# Minibinder mutations against an RPN2 domain protein

The target is the 26S proteasome non-ATPase regulatory subunit 1/RPN2 N-terminal domain-containing protein from Panagrolaimus.

Target sequence: MTTYLLSQWKNQPGGPQNPVPFMLSLGSATTSPREKELIVKTFDDWGVLTSTWFEVADYLSTIEKLSDDASFTERRRAALLSSKVAYCLGDYTGALQLVLGAEDLFSLSPRPAHP

Starting binder sequence: GSRKEAAKRLFRRVREFLARMKQSGTTTEELEREMREILRQLFAFFEESGGDGEEAALKLLKQ

Co-folded model of the target and the binder:
Amino acid sequence: MTTYLLSQWKNQPGGPQNPVPFMLSLGSATTSPREKELIVKTFDDWGVLTSTWFEVADYLSTIEKLSDDASFTERRRAALLSSKVAYCLGDYTGALQLVLGAEDLFSLSPRPAHP
Amino acid sequence: GSRKEAAKRLFRRVREFLARMKQSGTTTEELEREMREILRQLFAFFEESGGDGEEAALKLLKQ
Repeated sequence: MTTYLLSQWKNQPGGPQNPVPFMLSLGSATTSPREKELIVKTFDDWGVLTSTWFEVADYLSTIEKLSDDASFTERRRAALLSSKVAYCLGDYTGALQLVLGAEDLFSLSPRPAHP
Repeated sequence: GSRKEAAKRLFRRVREFLARMKQSGTTTEELEREMREILRQLFAFFEESGGDGEEAALKLLKQ
């Protein structure tokens, strides 16, 4: 996977379509960290997400794992991507948790969430 | 400079919103609308660039 191939896919007529092979690559141990970085950067783009978010949503756990990986250079981009997908799904609470890196939004205050 | 000030304003708004949401106990249409606006601001903030500034801002929110 190369920047050239991602650029061609991103700029295809009618916009990007069929993100599943890229999402499967994100979850694969044989995909290099560099390739995973390129995919995350490519998909963290509203122009791409407009046509792909519904299918990308099936892979949220994969993207979230990358956002939690301290050794993954683009972990913040992965968090942002996962948050944008949750936003497209209408899960605004989840989107806020993802972009802030919070397990529980109410844990961001001195008092815990509901008893 | 101005980026640090913008971060402080944004994360103050986030804290105030979370306090209001916690007090409400449920998500209303008004809270949902405000959540969307906050998310758009957070997306714009984090899209500009990565680095120490973003991590520092997130730490301030979590204090």

All structures and binding outcomes here were predicted by computer, not measured.

## Round 1

The binder received L to P at position 39, E to D at 54 and K to S at 62. In helix 2, L39 had rested against target Y87, Y92, A95 and L96. E54 had grazed target R76, while K62 had touched target L108 and hydrogen-bonded to the G101 backbone.

Predicted affinity was much lower than for the starting design, the first running best. The binder shifted: P39 kept only Y87 and L96, D54 met target W46, and S62 met Y87. Proline may have distorted the helix, though its effect was not isolated.

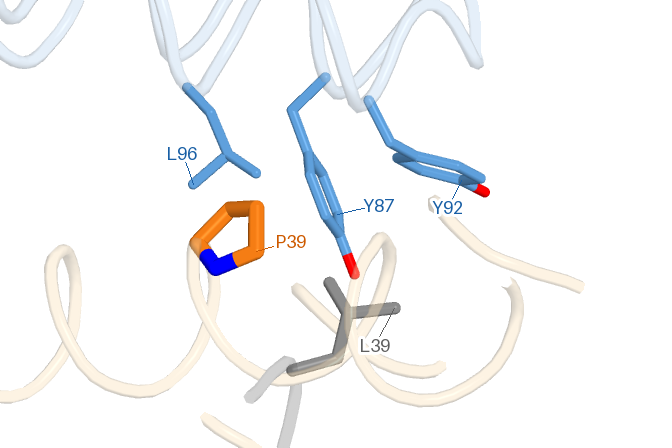
L to P at position 39 near target Y87, Y92 and L96, with the old binder overlaid on the new pose (old side chain gray, new orange, target blue). Each close-up shows one of several predicted models, with close polar atoms joined by dashes; only those that persist from model to model count as bonds in the text.

## Round 2

Helix 1 took F to R at position 11, where the ring had only brushed target L100.

This was expected to hurt. R11 contacted target L105 and F106 and hydrogen-bonded to the L105 backbone, but binder L18, M21 and K22 lost contacts there as the pose moved. A charge may suit this nonpolar patch poorly.

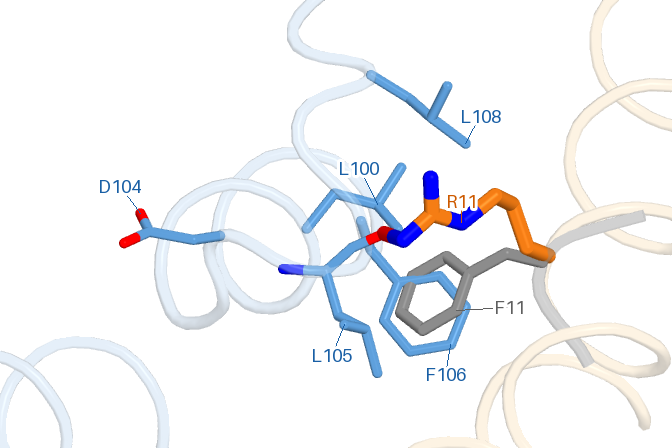
F to R at position 11, with target L100, L105 and F106.

## Round 3

The mutation was F to D at position 43, in helix 2. F43 had nestled among target W46, L80, S83, K84, Y87 and V99.

Predicted affinity fell, and the binder docked differently. D43 hydrogen-bonded to W46 and formed a salt bridge with K84, but sat near the like charge of target D44. Polar bonds apparently could not replace the ring's broad packing.

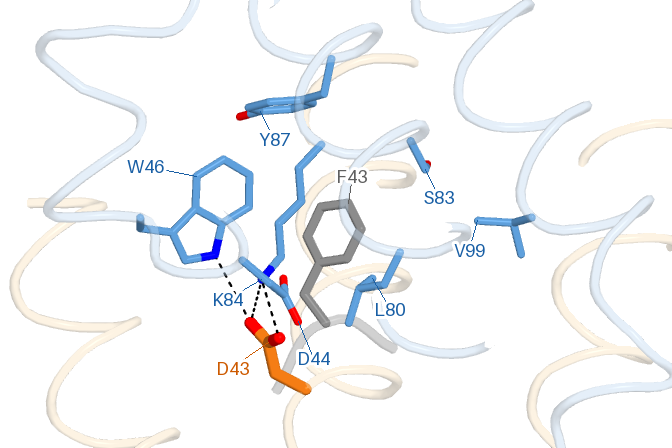
F to D at position 43, with target D44, W46, K84 and Y87.

## Round 4

G to A at position 25 altered a loop residue with no lasting target contact.

Predicted affinity was essentially unchanged, probably because alanine stayed clear of the target too. The running best was retained.

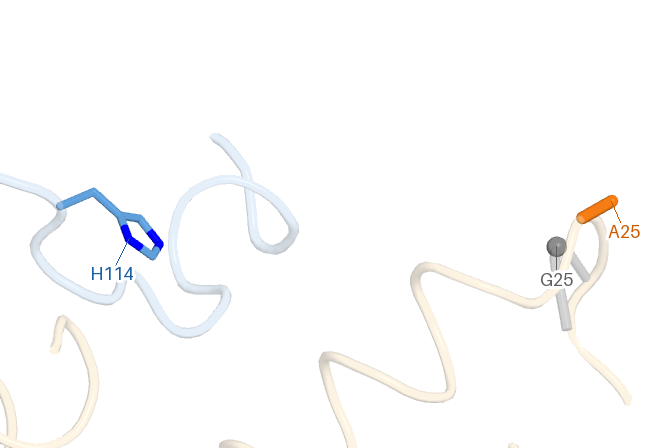
G to A at position 25, with target H114.

## Round 5

Helix 2 received L to F at position 42, where leucine had lain against target V99 and L100.

The model gave lower affinity. F42 touched target L80, V99 and F106, and helix 1 traded its contacts through L18, M21 and K22 for new ones through F11. The ring may have been too bulky for the original arrangement.

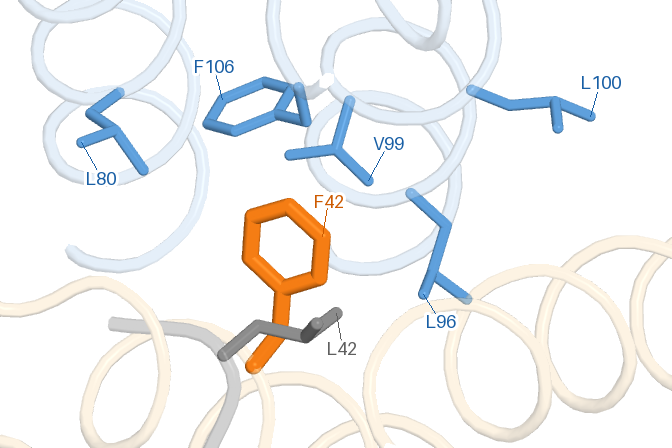
L to F at position 42, with target L80, V99, L100 and F106.

## Round 6

E to F at position 47 replaced a helix 2 residue that formed a salt bridge with target K84.

The effect on predicted affinity was negligible, and the mutation was not kept. In a different pose, F47 leaned on target W46, perhaps offsetting the lost charge pair.

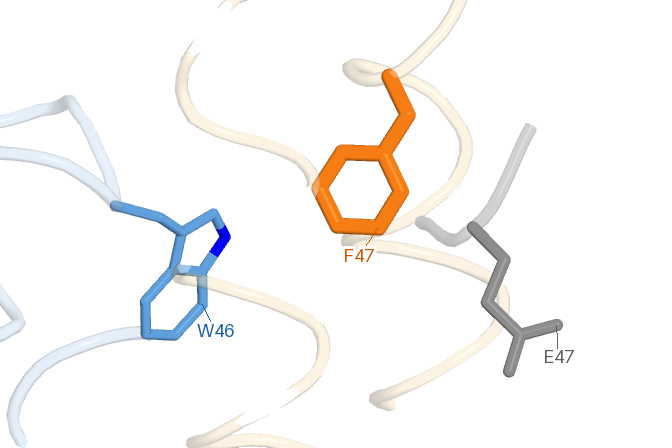
E to F at position 47 beside target W46, with the old binder overlaid.

## Round 7

This round combined L to Y at position 39, F to V at 46 and K to R at 62. L39 had contacted target Y87, Y92, A95 and L96; F46, target L80 and V99; and K62, target G101 and L108.

Together they were expected to hurt badly. In a shifted pose, Y39 hydrogen-bonded to target S83 and the A95 backbone but lost Y92. V46 touched L80 and target F106, and R62 came free. Poorer nonpolar fit was a plausible cause, with no single mutation implicated.

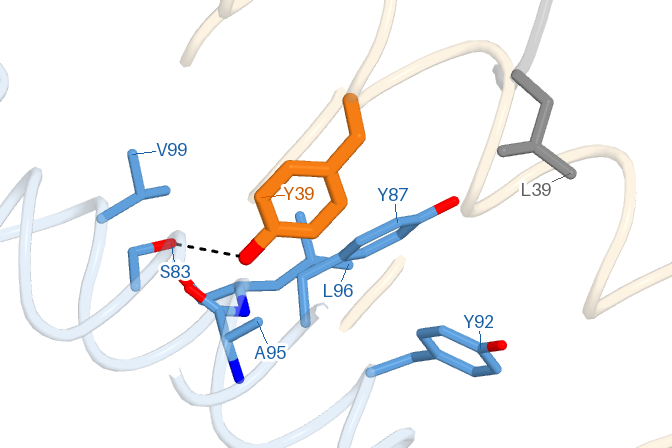
L to Y at position 39 near target S83, Y87, Y92 and A95, with the old binder overlaid.

## Round 8

Helix 2 took R to H at position 40, where arginine had hydrogen-bonded to target Y87.

Predicted affinity held level, and the running best stood. H40 preserved the bond and also lay against Y87, so it probably served the same role.

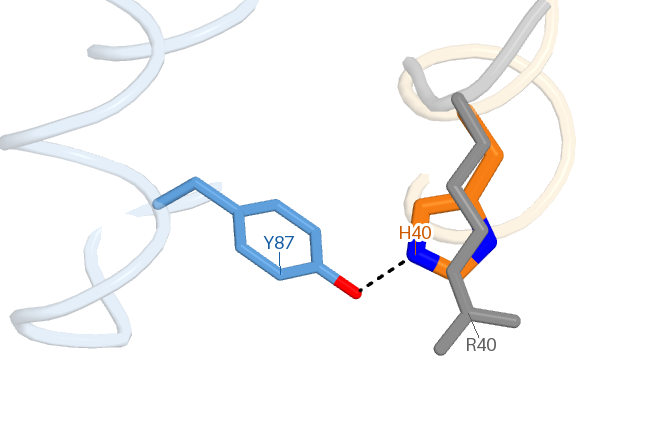
R to H at position 40, with target Y87.

## Round 9

The mutations were R to I at position 36, E to A at 47 and L to A at 58. R36 had touched target Y87 and Y92, E47 had paired with target K84, and L58, in helix 3, had touched target L100.

Little change in affinity was predicted, and none was kept. I36 retained Y92, while neither alanine reached the target. The pose shifted, bringing binder F11 onto target V99, L100 and E103, which may have compensated.

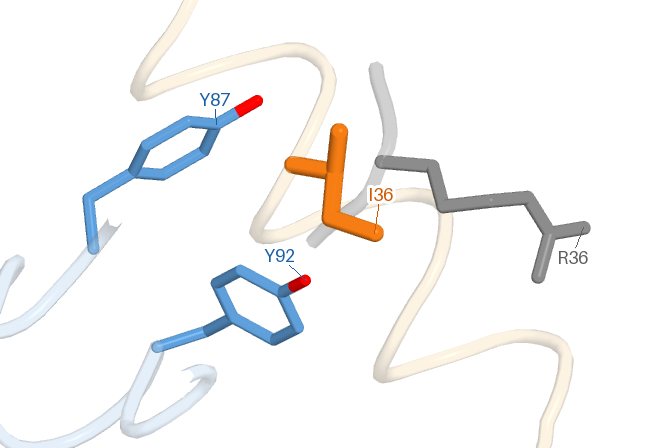
R to I at position 36 near target Y87 and Y92, with the old binder overlaid.

## Round 10

E to K at position 32 came with L to M at 39 and L to I at 58. E32 and L39 had both contacted target Y92, with L39 also on Y87, A95 and L96. L58 had met target L100.

Predicted affinity dropped sharply. K32 only grazed Y92, M39 exchanged it for target V99, and I58 lost contact. Loosening the hold on Y92 at two positions may have been costly.

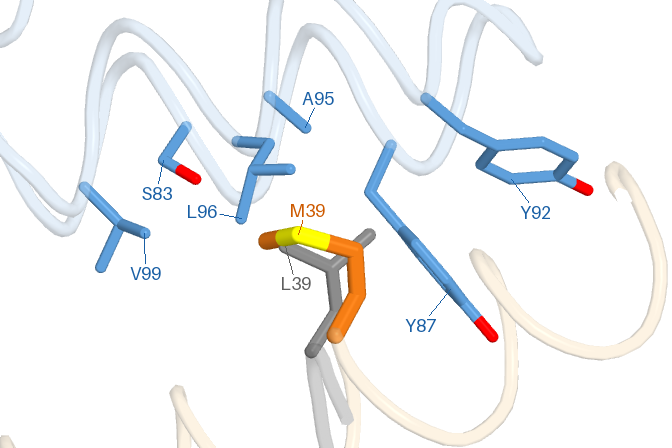
L to M at position 39, with target Y87, Y92, A95, L96 and V99.

## Round 11

Helix 2 received M to L at position 35, L to M at 42 and E to K at 47. The old residues had contacted target Y92, V99 with L100, and K84, respectively.

The set was expected to hurt severely. The model could not place the binder reliably, so contacts offered no explanation. Repulsion between binder K47 and target K84 was only a possibility.

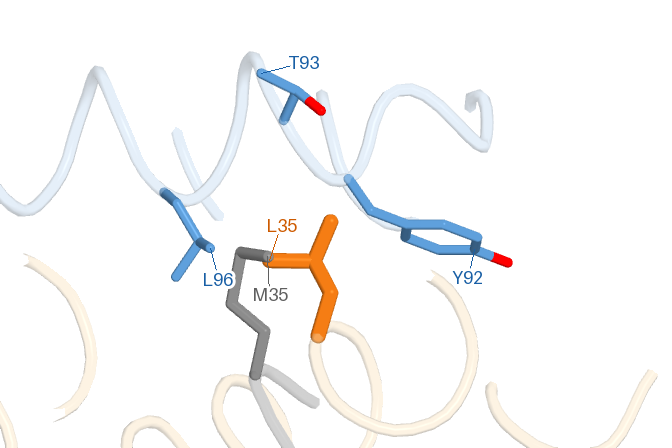
M to L at position 35, with target Y92, T93 and L96.

## Round 12

This variant carried R to E at position 40, L to I at 42 and K to D at 62. R40 had bonded to target Y87, L42 had touched target V99 and L100, and K62 had reached target G101 and L108.

Predicted affinity was far lower. E40 kept its hydrogen bond, I42 retained only V99, and D62 was detached. The shifted binder also lost packing between its E47 and target K84. The two charge reversals might have contributed, but neither was tested alone.

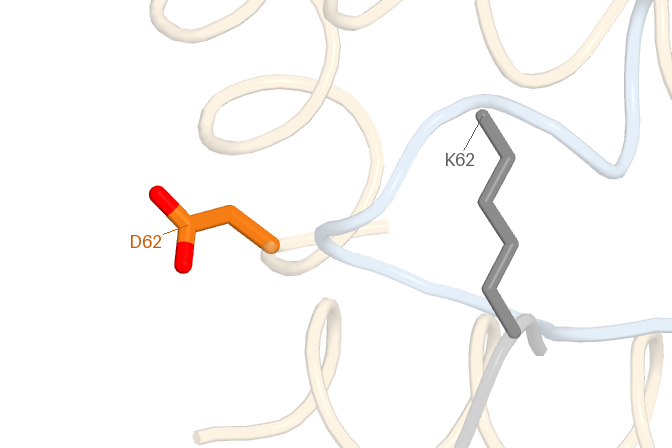
K to D at position 62, with the old binder overlaid and no target residue close enough to draw.

## Round 13

A to I at position 7 joined R to I at 36 and L to I at 42. A7, in helix 1, had made no stable contact. R36 had touched target Y87 and Y92, and L42 target V99 and L100.

The trio was expected to help and became the running best. I36 held both tyrosines and I42 kept V99. Helix 1 repositioned, giving up contacts through L18, M21 and K22 while placing K4 and I7 on target F106 and F11 on V99 and L100. Isoleucine's larger nonpolar surface at position 7 may have stabilized this arrangement. However, similar shifts had accompanied losses, and no mutation could be credited individually.

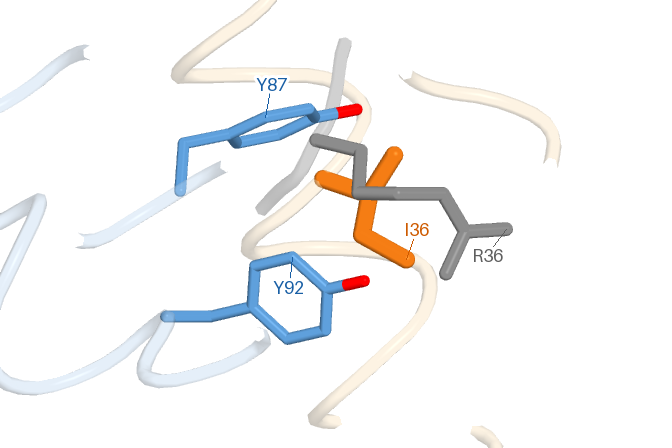
R to I at position 36, with target Y87 and Y92.

## Round 14

Helix 1 took F to A at position 17, where the ring had pressed against target L96.

Predicted affinity rose, and this mutation was carried forward too. A17 scarcely reached L96, so its contacts did not explain the gain. Removing bulk may have let neighbouring side chains settle.

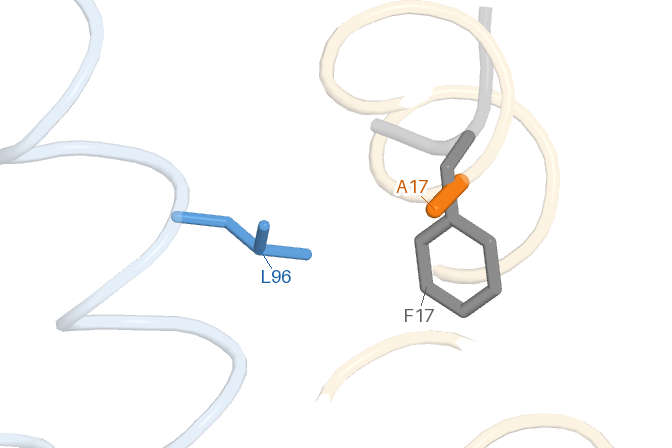
F to A at position 17, with target L96.

## Round 15

The mutations were F to R at position 11, F to Y at 46 and S to R at 49. F11 had covered target V99, L100 and E103, and binder F46 had touched target L80, L105 and F106. S49 had no persistent contact.

Predicted affinity was much lower. Y46 kept its partners and added backbone hydrogen bonds, and R49 stayed free. R11 touched only F106, and binder K4, V14 and R15 lost contacts, suggesting that helix 1 had loosened.

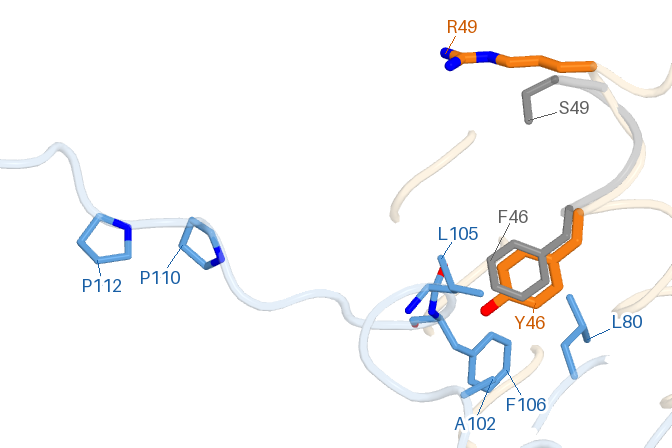
F to Y at position 46 and S to R at 49, with target L80, L105, F106 and P110.

## Round 16

S to R at position 49 was tried alone, on a helix 2 residue without lasting target contact.

Predicted affinity stayed about the same, and serine was retained. R49 merely skimmed target S109 and R111. The previous loss therefore probably arose at position 11, 46 or both.

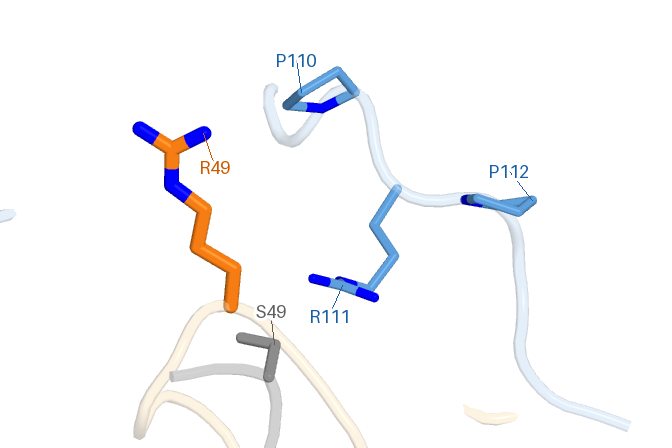
S to R at position 49, with target P110, R111 and P112.

## Round 17

F to R at position 11 and F to Y at 46 were combined with V to I at 14. F11 had contacted target V99, L100 and E103; V14, target L96, V99 and L100; and F46, target L80, L105 and F106.

These were expected to hurt considerably. R11 formed a salt bridge with E103, but both it and I14 lost V99, and Y46 lost L105. Reduced nonpolar packing was a likely cause, consistent with arginine's lone result in round 2.

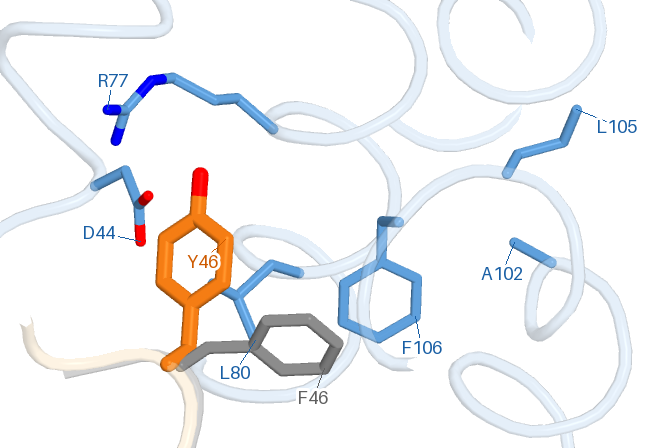
F to Y at position 46, with target L80, L105 and F106.

## What the predictions favor

The best design came from round 14, with isoleucine at positions 7, 36 and 42 and alanine at 17. Its interface was modelled with confidence, and its predicted affinity exceeded the starting design's.

Final binder sequence: GSRKEAIKRLFRRVREALARMKQSGTTTEELEREMIEILRQIFAFFEESGGDGEEAALKLLKQ

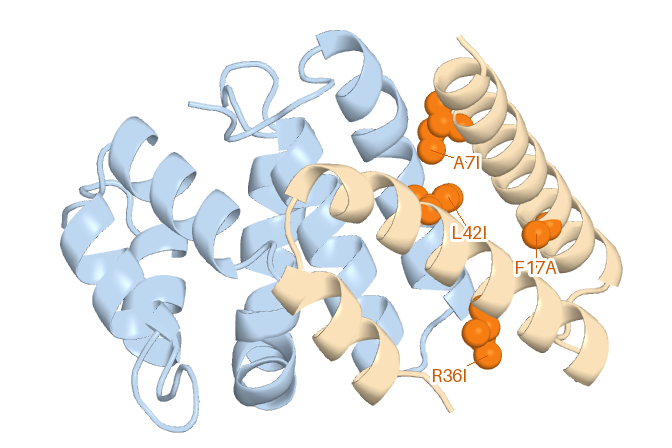
The final complex, with the target pale blue, the binder pale orange and mutated side chains as orange spheres.

The predictions favored nonpolar side chains along the target's helical surface. In helix 2, aromatic F43 sat among target W46, L80, K84 and Y87, while aliphatic M35, I36 and L39 surrounded target Y92. I42 met target V99, and F46 met target L80, L105 and F106. In helix 1, I7 touched F106, F11 and V14 covered target V99 and L100, and position 17 did better with a small side chain. Binder R15 and E47 formed salt bridges with target E103 and K84, though E47 had appeared replaceable in the starting design.

The predictions disfavored arginine at 11, aspartate at 43 and phenylalanine at 42. Every variant altering L39, F46 or K62 also fared much worse, though always alongside other mutations. Substitutions at 25, 40 and 49 made little difference alone, and new polar bonds did not rescue variants that gave up nonpolar packing.